# Editing a nanobody against a Streptomyces ANTAR domain protein

The surface this nanobody covered was mostly helical, with a short stretch of loop and a mix of charged, polar and nonpolar side chains. It belonged to an ANTAR domain-containing protein from Streptomyces.

Target sequence: MQSPAPRSRFTELSTATVHPGLAEAEHSRLSHVLAARSTLRMAEGALMVLGPMPLDDAARCLVGLSRMLTMHAHVVAEHVLDLVQGKPVPAHVGDALQAVLSQYRT

Starting nanobody: QVQLVESGGGLVQAGGSLRLSCAASGFTISDYDAAWYRQAPGKQRELVAAILPGNITLYADFVKGRFTISRGNAKNTVYLQMNSLSVEDTAVYYCATSDPDEETPDYDYWGQGTQVTVSS

Predicted structure:
């Protein structure tokens, strides 16, 4: 008794129908970009949700934080991803992130 | 063609205040990331404050709420309001800017600096 794997059909439709109400095609393109990207791109996506903030602002915030904290941008991105996963981050990094995020929450 | 000119430095007693200005010419500074750095003699240059497009601000830990970075868009200028100054704030203060489309950690253009001297 074999049934087709339903997960493979859902994998082919992996994007807009599972997540926030974007059109399926738009969500699919965004999902592929985020999934195929380095840590930096995933952190940009996380910041877009956390602010909320536009993509351009997320990218600029990572660069600005990189300069302020004297860290490579990919290290800041790792801390952003740790934060959203509930993992510990250095206190000064967490404080800087909260200072940025609080400016978007009005 | 791009120029940044700092002003507003000088001698001030501890506990006093100064406002630094960074006047931009040749471009619209509000479209760019801008920052203030400082360098004391014999020390490395360090970030004081940054302002991103959309007026998002960042401050070094040593600022502790004493300084405020802002824009004066009508004057194409970035400011640093410095309050509660101490001798440790004595340095040359530099304005810097970077194209927001660049992903480098360094700023592309720098002013010549303005001296701030805090006496006890």
């Amino acid at each position: 008794m074999q049934s087709p794997a339903p997960r493979s059909r859902f994998t082919e439709l992996s994007t807009a129908t599972v997540h926030p109400g974007l059109a399926e095609a738009e969500h699919s393109r965004l999902s592929h970009v985020l999934a195929a990207r380095s840590t930096l791109r995933m952190a940009e996506g996380a910041l877009m949700v956390l602010g909320p903030m536009p993509l351009d602002d997320a990218a600029r915030c990572l660069v600005g934080l990189s300069r302020m904290l004297t860290m490579h941008a990919h290290v800041v991105a790792e801390h952003v991803l740790d934060l959203v996963q509930g993992k510990p981050v250095p206190a000064h990094v967490g404080d800087a992130l909260q200072a940025v995020l609080s400016q978007y929450r009005t | 063609q791009v120029q940044l000119v700092e002003s507003g430095g000088g001698l001030v007693q501890a506990g006093g205040s100064l406002r630094l200005s960074c006047a931009a010419s040749g471009f619209t500074i509000s479209d760019y990331d801008a920052a203030w750095y400082r360098q004391a003699p014999g020390k490395q240059r360090e970030l004081v404050a940054a302002i991103l497009p959309g007026n998002i601000t960042l401050y070094a830990d040593f600022v502790k709420g004493r300084f405020t970075i802002s824009r004066g868009n009508a004057k194409n200028t970035v400011y640093l309001q410095m309050n509660s100054l101490s001798v440790e704030d004595t340095a040359v203060y530099y304005c810097a800017t970077s194209d927001p489309d660049e992903e480098t950690p360094d700023y592309d253009y720098w002013g010549q600096g303005t001296q701030v001297t805090v006496s006890s």

All structures and binding outcomes here were computer predictions, not measurements. Each mutant was compared with the baseline, meaning the best design so far, and its edits were carried forward only if it improved on that design.

## D33E

Lengthening the binder's Asp33, in CDR1, to glutamate was predicted to be harmful. The aspartate had formed a salt bridge with target Arg67, and the mutant could not be placed reliably on the target. Since the charge was unchanged, the extra length was the likely problem.

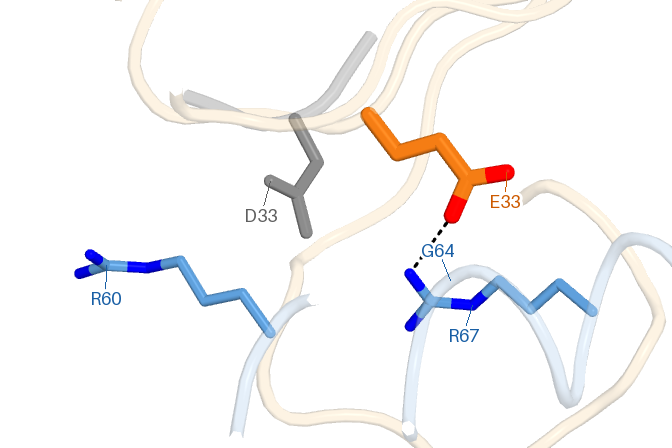
D33E is shown with the old side chain in gray, the new one in orange, and target Arg60, Gly64 and Arg67 in blue. Here and below, any dashes link polar atoms that lie close in one sampled model; the description keeps to bonds found in a majority of the models.

## N55G

In CDR2, N55G was predicted to be harmless. Asparagine and glycine both only grazed target Gln103, suggesting that the side chain contributed little. Elsewhere, binder Pro100 and Pro105 lost their contacts, and binder Asp61 came near the like-charged target Asp95.

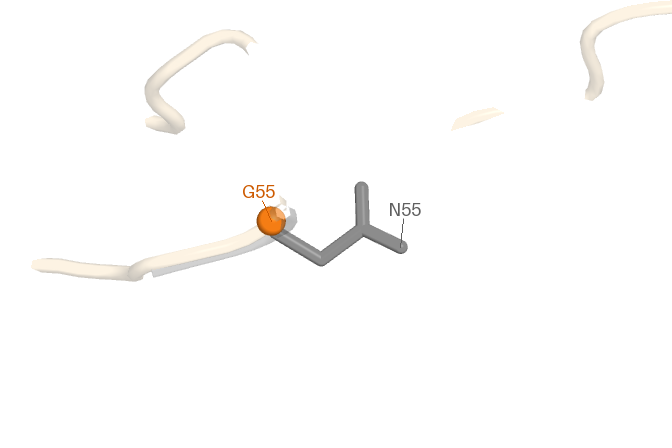
N55G is shown with no target residue close enough to draw.

## T104S

The CDR3 edit T104S was predicted to be tolerated. Both residues hydrogen-bonded to target Arg67 through the backbone, which probably explained why threonine's methyl group was dispensable.

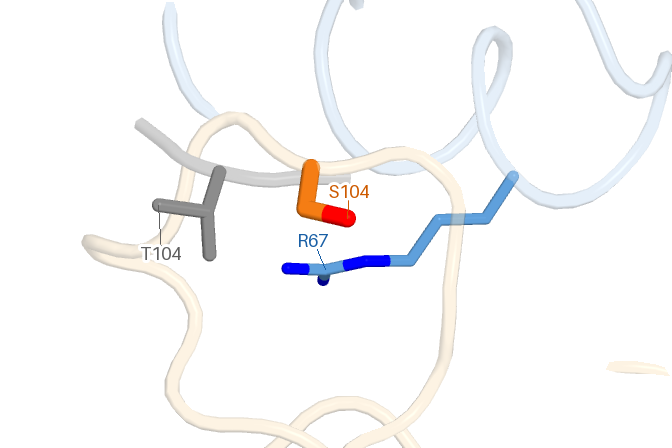
T104S appears beside target Arg67.

## D33V

Valine at binder position 33 was predicted to be tolerated. The salt bridge to target Arg67 gave way to packing against it. The pose shifted and some contacts were lost, while binder Asp99 and Glu102 gained backbone hydrogen bonds to that arginine. Taken with D33E, this suggested that a short side chain mattered more here than a negative charge.

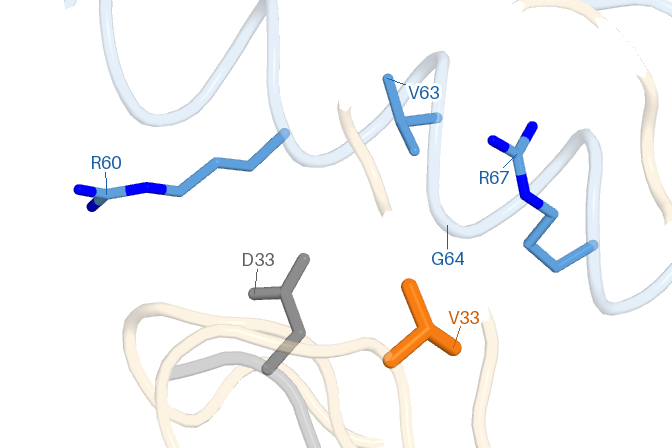
D33V is drawn with target Arg60, Val63, Gly64 and Arg67.

## S98R

S98R was predicted to be damaging. Ser98 in CDR3 had hydrogen-bonded to target Arg67, and with arginine in its place no dependable binding arrangement emerged. A long, positive side chain may have crowded and repelled the target's own arginine.

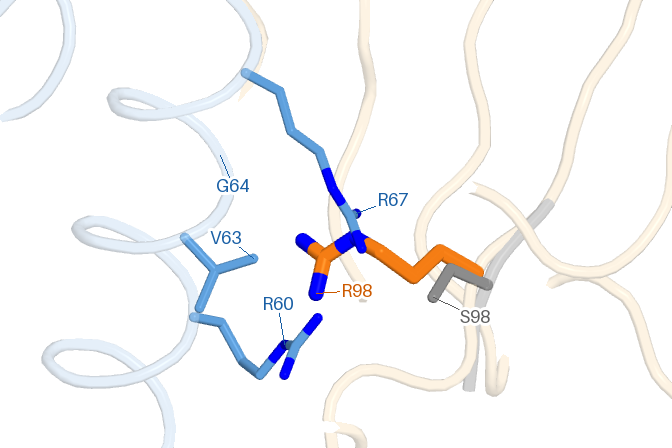
The S98R mutant is laid onto the baseline pose, with target Arg60, Val63, Gly64 and Arg67.

## P100E

Replacing CDR3's Pro100 with glutamate was predicted to be harmless. Proline had rested against target Arg60, whereas glutamate, in a shifted pose, only brushed target Arg67. Binder Pro105 also lost its backbone hydrogen bond, and the contacts did not show what offset these losses.

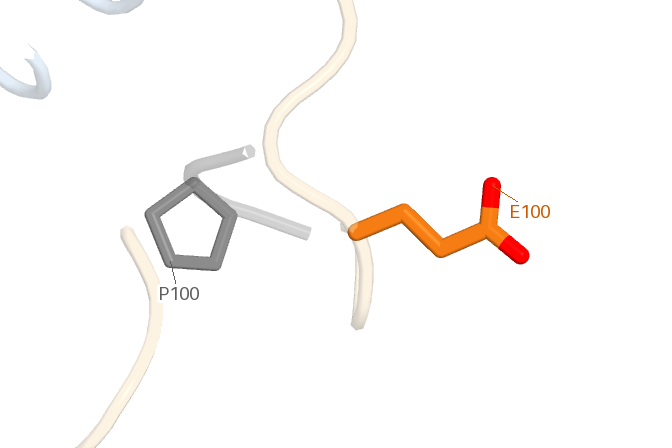
P100E is shown with the old binder laid onto the new pose and no target residue near enough to draw.

## P105Q

P105Q in CDR3 was predicted to be tolerated. Glutamine kept the backbone hydrogen bond to target Arg67 and added hydrogen bonds to target Ser66 and the backbone of target Met71. Polar groups give up water to form such bonds, which may explain the lack of a net gain.

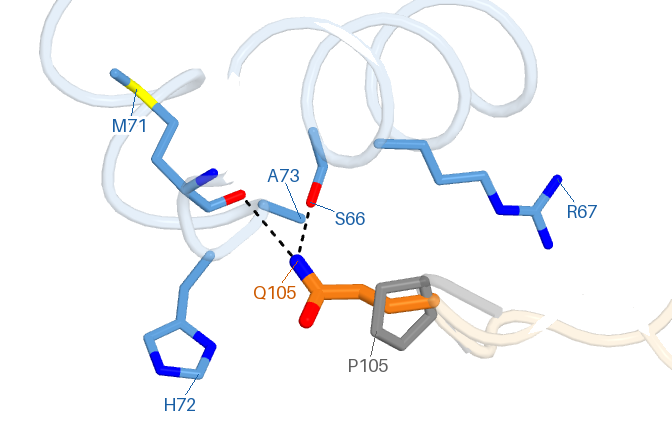
P105Q appears with target Ser66, Arg67, Met71, His72 and Ala73.

## N55G, S98G and T104S

Together, N55G, S98G and T104S were predicted to be advantageous, and this mutant became the baseline. Binder position 55 still grazed target Gln103, and position 104 kept its backbone bond to target Arg67. Gly98 gave up serine's hydrogen bond to that arginine, while binder Asp99 gained a backbone bond to it and Pro105 lost one.

Glycine at 98 may have let CDR3 settle differently around the arginine. The other edits had each been neutral alone, but S98G was never tried by itself, so the gain belonged to the combination.

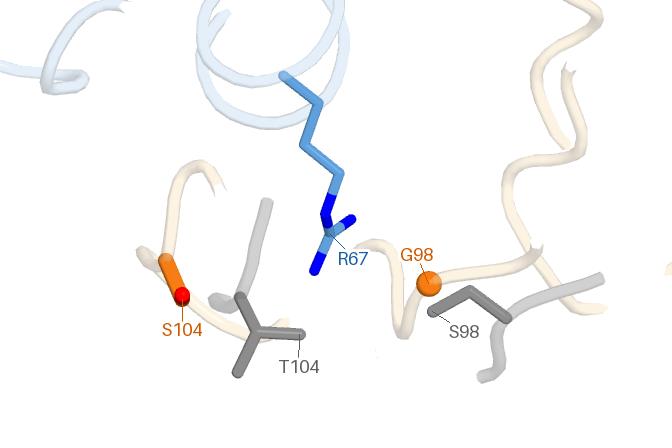
T104S and S98G are drawn with target Arg67.

## L52F, T57L and Y107V

The combination of L52F, T57L and Y107V was predicted to be severely damaging, and it left no trustworthy model of the complex. In the baseline's CDR2, Leu52 had packed against target Cys61 and Gly64, and Thr57 had made a backbone hydrogen bond to target Gln103. In CDR3, Tyr107 had lain against target Arg67. Added bulk in CDR2 or the missing ring in CDR3 could have been responsible, but the effects could not be separated.

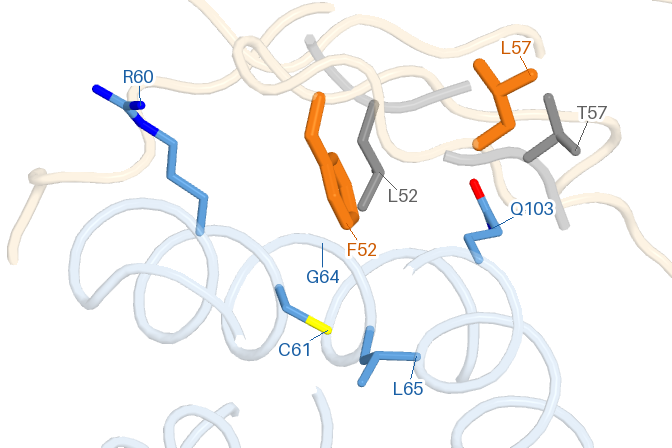
L52F and T57L are shown with target Arg60, Cys61, Gly64, Leu65 and Gln103.

## I56Y

I56Y was predicted to be very harmful. Ile56 in CDR2 had nestled against target Val100, Gln103 and Tyr104, and the mutant could not be positioned with any certainty. A patch that suited a compact, branched hydrocarbon probably lacked room for a tyrosine ring.

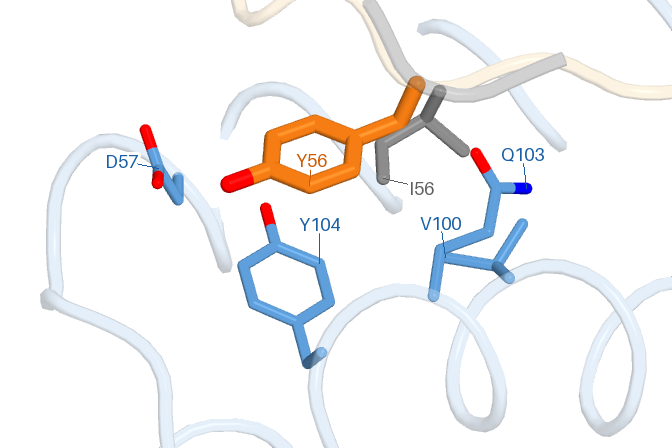
I56Y appears with target Asp57, Val100, Gln103 and Tyr104.

## E102K

The charge reversal E102K was predicted to be helpful and was carried forward. Glu102 in CDR3 had only skimmed target Val63 and Arg67. Lysine made a backbone hydrogen bond to that arginine, and binder Pro105 gained packing against target His72. With no new salt bridge, the benefit plausibly came from a better-seated loop.

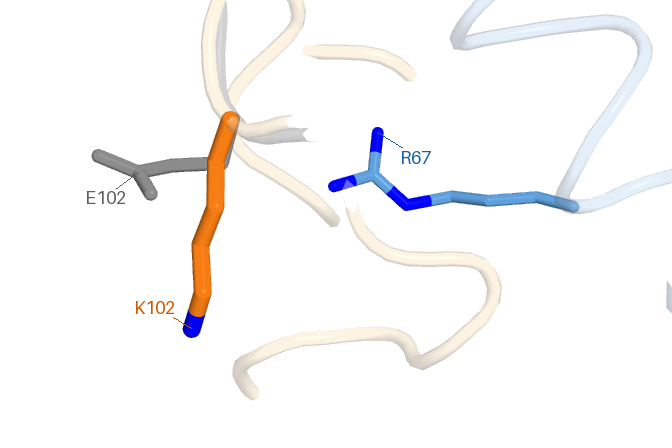
E102K is drawn beside target Arg67.

## D101N

Removing a CDR3 charge with D101N was predicted to be harmless. Aspartate had formed a salt bridge with target Arg60, which asparagine hardly touched. That bridge apparently added little on its own, as is common for charge pairs exposed to water.

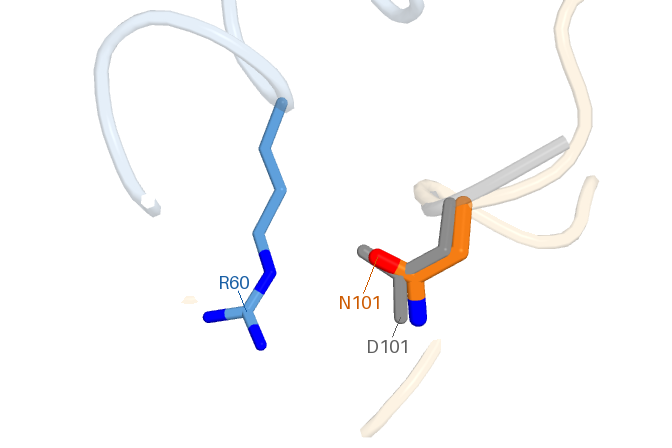
D101N is shown with target Arg60.

## P53V

P53V was predicted to be damaging. Both proline and valine made only glancing contact with target Arg60, so the contacts did not explain the result. Proline's rigid ring may have helped hold CDR2 in shape.

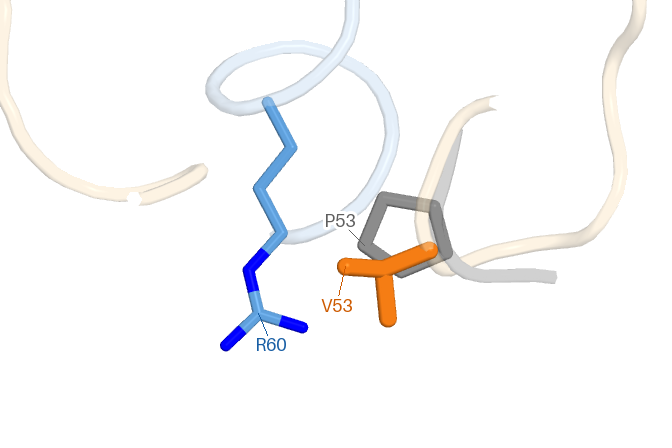
P53V appears near target Arg60.

## Y59R

Arginine in place of CDR2's Tyr59 was predicted to be harmful. Tyrosine had lightly touched target Met68, and arginine made no consistent contact. So small a loss was an unlikely explanation, and the ring may instead have supported the binder's own structure.

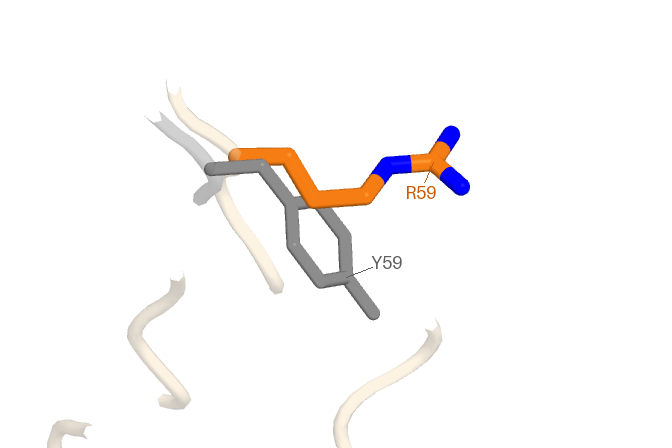
Y59R is shown without target residues, none being close enough.

## G54M

G54M was predicted to be advantageous, and it joined the baseline. Gly54 in CDR2 had made no lasting contact, whereas methionine reached target Asp57 and packed against it. The flexible side chain probably extended the interface over surface that glycine had left uncovered.

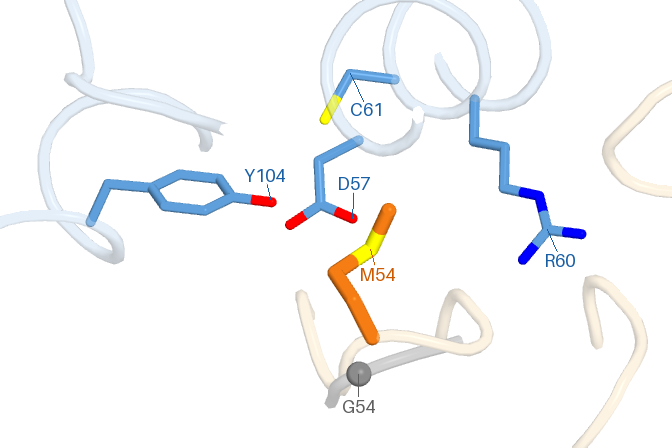
G54M is drawn with target Asp57, Arg60, Cys61 and Tyr104.

## P100E on the updated baseline

This time, P100E was predicted to be strongly damaging. Glutamate kept proline's packing against target Arg60 and added a salt bridge to it. However, binder Asp101 lost its own bridge to that arginine, and binder Ser104 lost its backbone bond to target Arg67.

Those exchanges did not readily explain so large a drop. Since the same edit had been tolerated in the starting design, the edited CDR3 may have come to depend more on proline's stiffness.

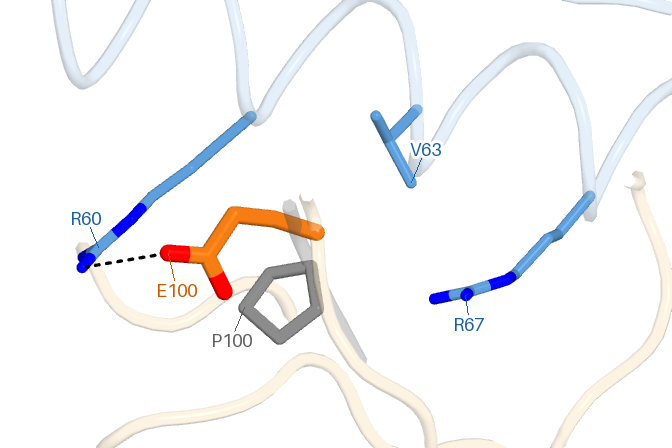
P100E appears with target Arg60, Val63 and Arg67.

## Y107E

Y107E was predicted to be harmful. The binder's tyrosine had packed against target Arg67, but glutamate found no stable partner despite its complementary charge. Binder Pro105 and Asp106 lost their contacts too, although Glu103 gained a hold on target Ala73. A broad ring seemed to suit the arginine better than another acid did.

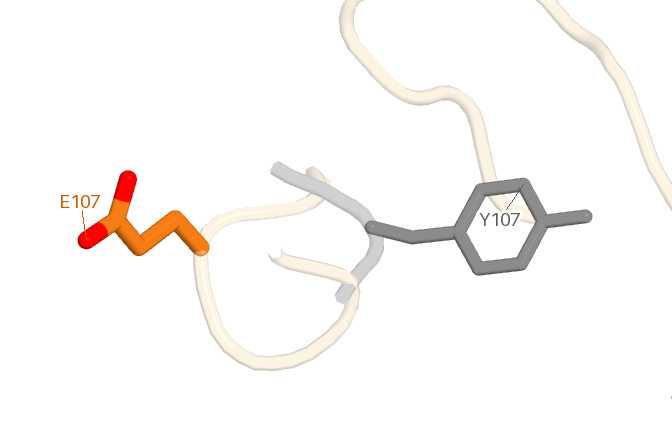
Y107E is shown with the old binder laid onto the new pose and no target residue within drawing range.

## S104Y

Tyrosine at binder position 104 was predicted to be tolerated. Serine's backbone hydrogen bond to target Arg67 dwindled to a faint touch. With threonine, serine and tyrosine all accepted, this position appeared to ask little of its side chain.

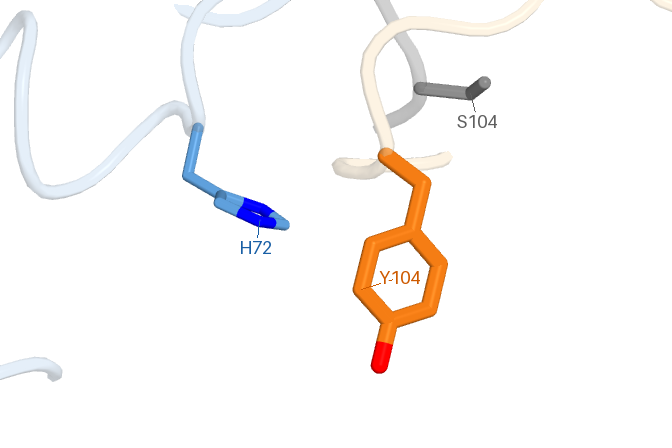
S104Y is drawn beside target His72.

## M54G, L58I and D99E

Combining M54G, L58I and D99E was predicted to be very harmful. In the binder, Gly54 lost methionine's packing against target Asp57, Ile58 still lay against target Met68 and Val100, and Glu99 kept the backbone bond to target Arg67. Binder Thr57 also lost a hydrogen bond to target Gln103, and binder Asp101 its bridge to target Arg60. Undoing G54M probably contributed, but no single edit could be blamed for the whole drop.

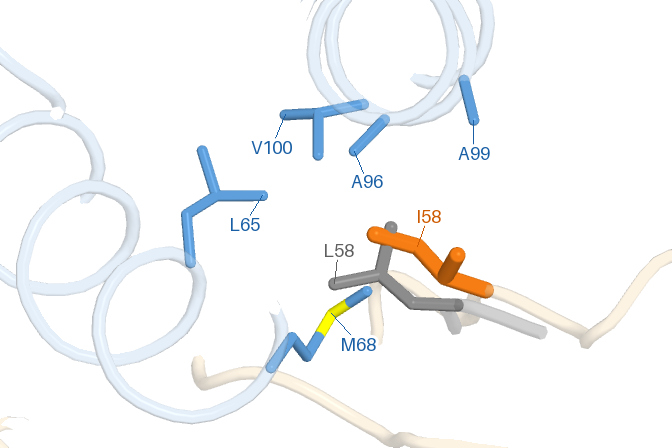
L58I appears with target Leu65, Met68, Ala96, Ala99 and Val100.

## The design with G54M, N55G, S98G, E102K and T104S

The best design overall carried G54M, N55G, S98G, E102K and T104S. It was predicted to bind far better than the start, and its interface was modelled with confidence.

Final sequence: QVQLVESGGGLVQAGGSLRLSCAASGFTISDYDAAWYRQAPGKQRELVAAILPMGITLYADFVKGRFTISRGNAKNTVYLQMNSLSVEDTAVYYCATGDPDKESPDYDYWGQGTQVTVSS

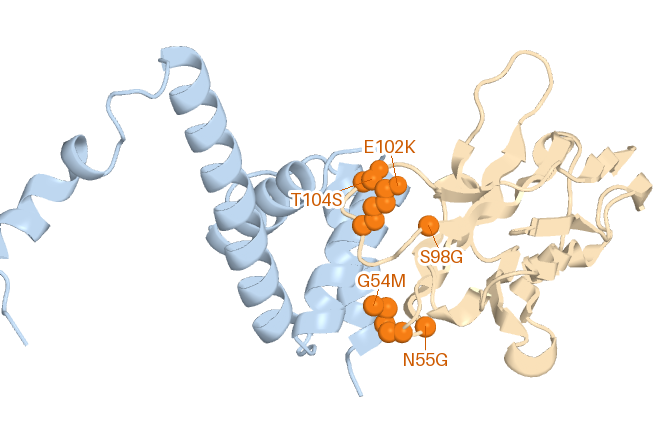
The whole final complex is shown with the target in pale blue, the binder in pale orange and the side chains that differ from the start as orange spheres.

## What this target wanted from a binder

The predictions favored a binder that surrounded target Arg67. CDR3 did so with backbone hydrogen bonds from positions 99, 102, 104 and 106 and with the ring of Tyr107, while CDR1 supplied a short side chain at 33, either aspartate or valine. A small residue at binder position 98 and lysine over glutamate at 102 suited this arrangement. In the edited loop, Pro100 against target Arg60 was worth keeping, whereas binder positions 101, 104 and 105 accepted the substitutions tried.

Along the target's helices, the predictions favored nonaromatic, hydrophobic side chains from CDR2. Leu52 covered target Cys61 and Gly64, Met54 reached target Asp57, Ile56 met target Val100, Gln103 and Tyr104, and Leu58 joined framework Leu47 against target Met68. Binder Pro53 and Tyr59 were preferred to their replacements despite making little contact.

The binder residues to avoid were glutamate at 33 or 107, arginine at 98, tyrosine at 56 and, in the edited loop, glutamate at 100. An extra hydrogen bond or salt bridge did not ensure better predicted binding, and side-chain fit and loop shape appeared to matter more than matching the target's charges.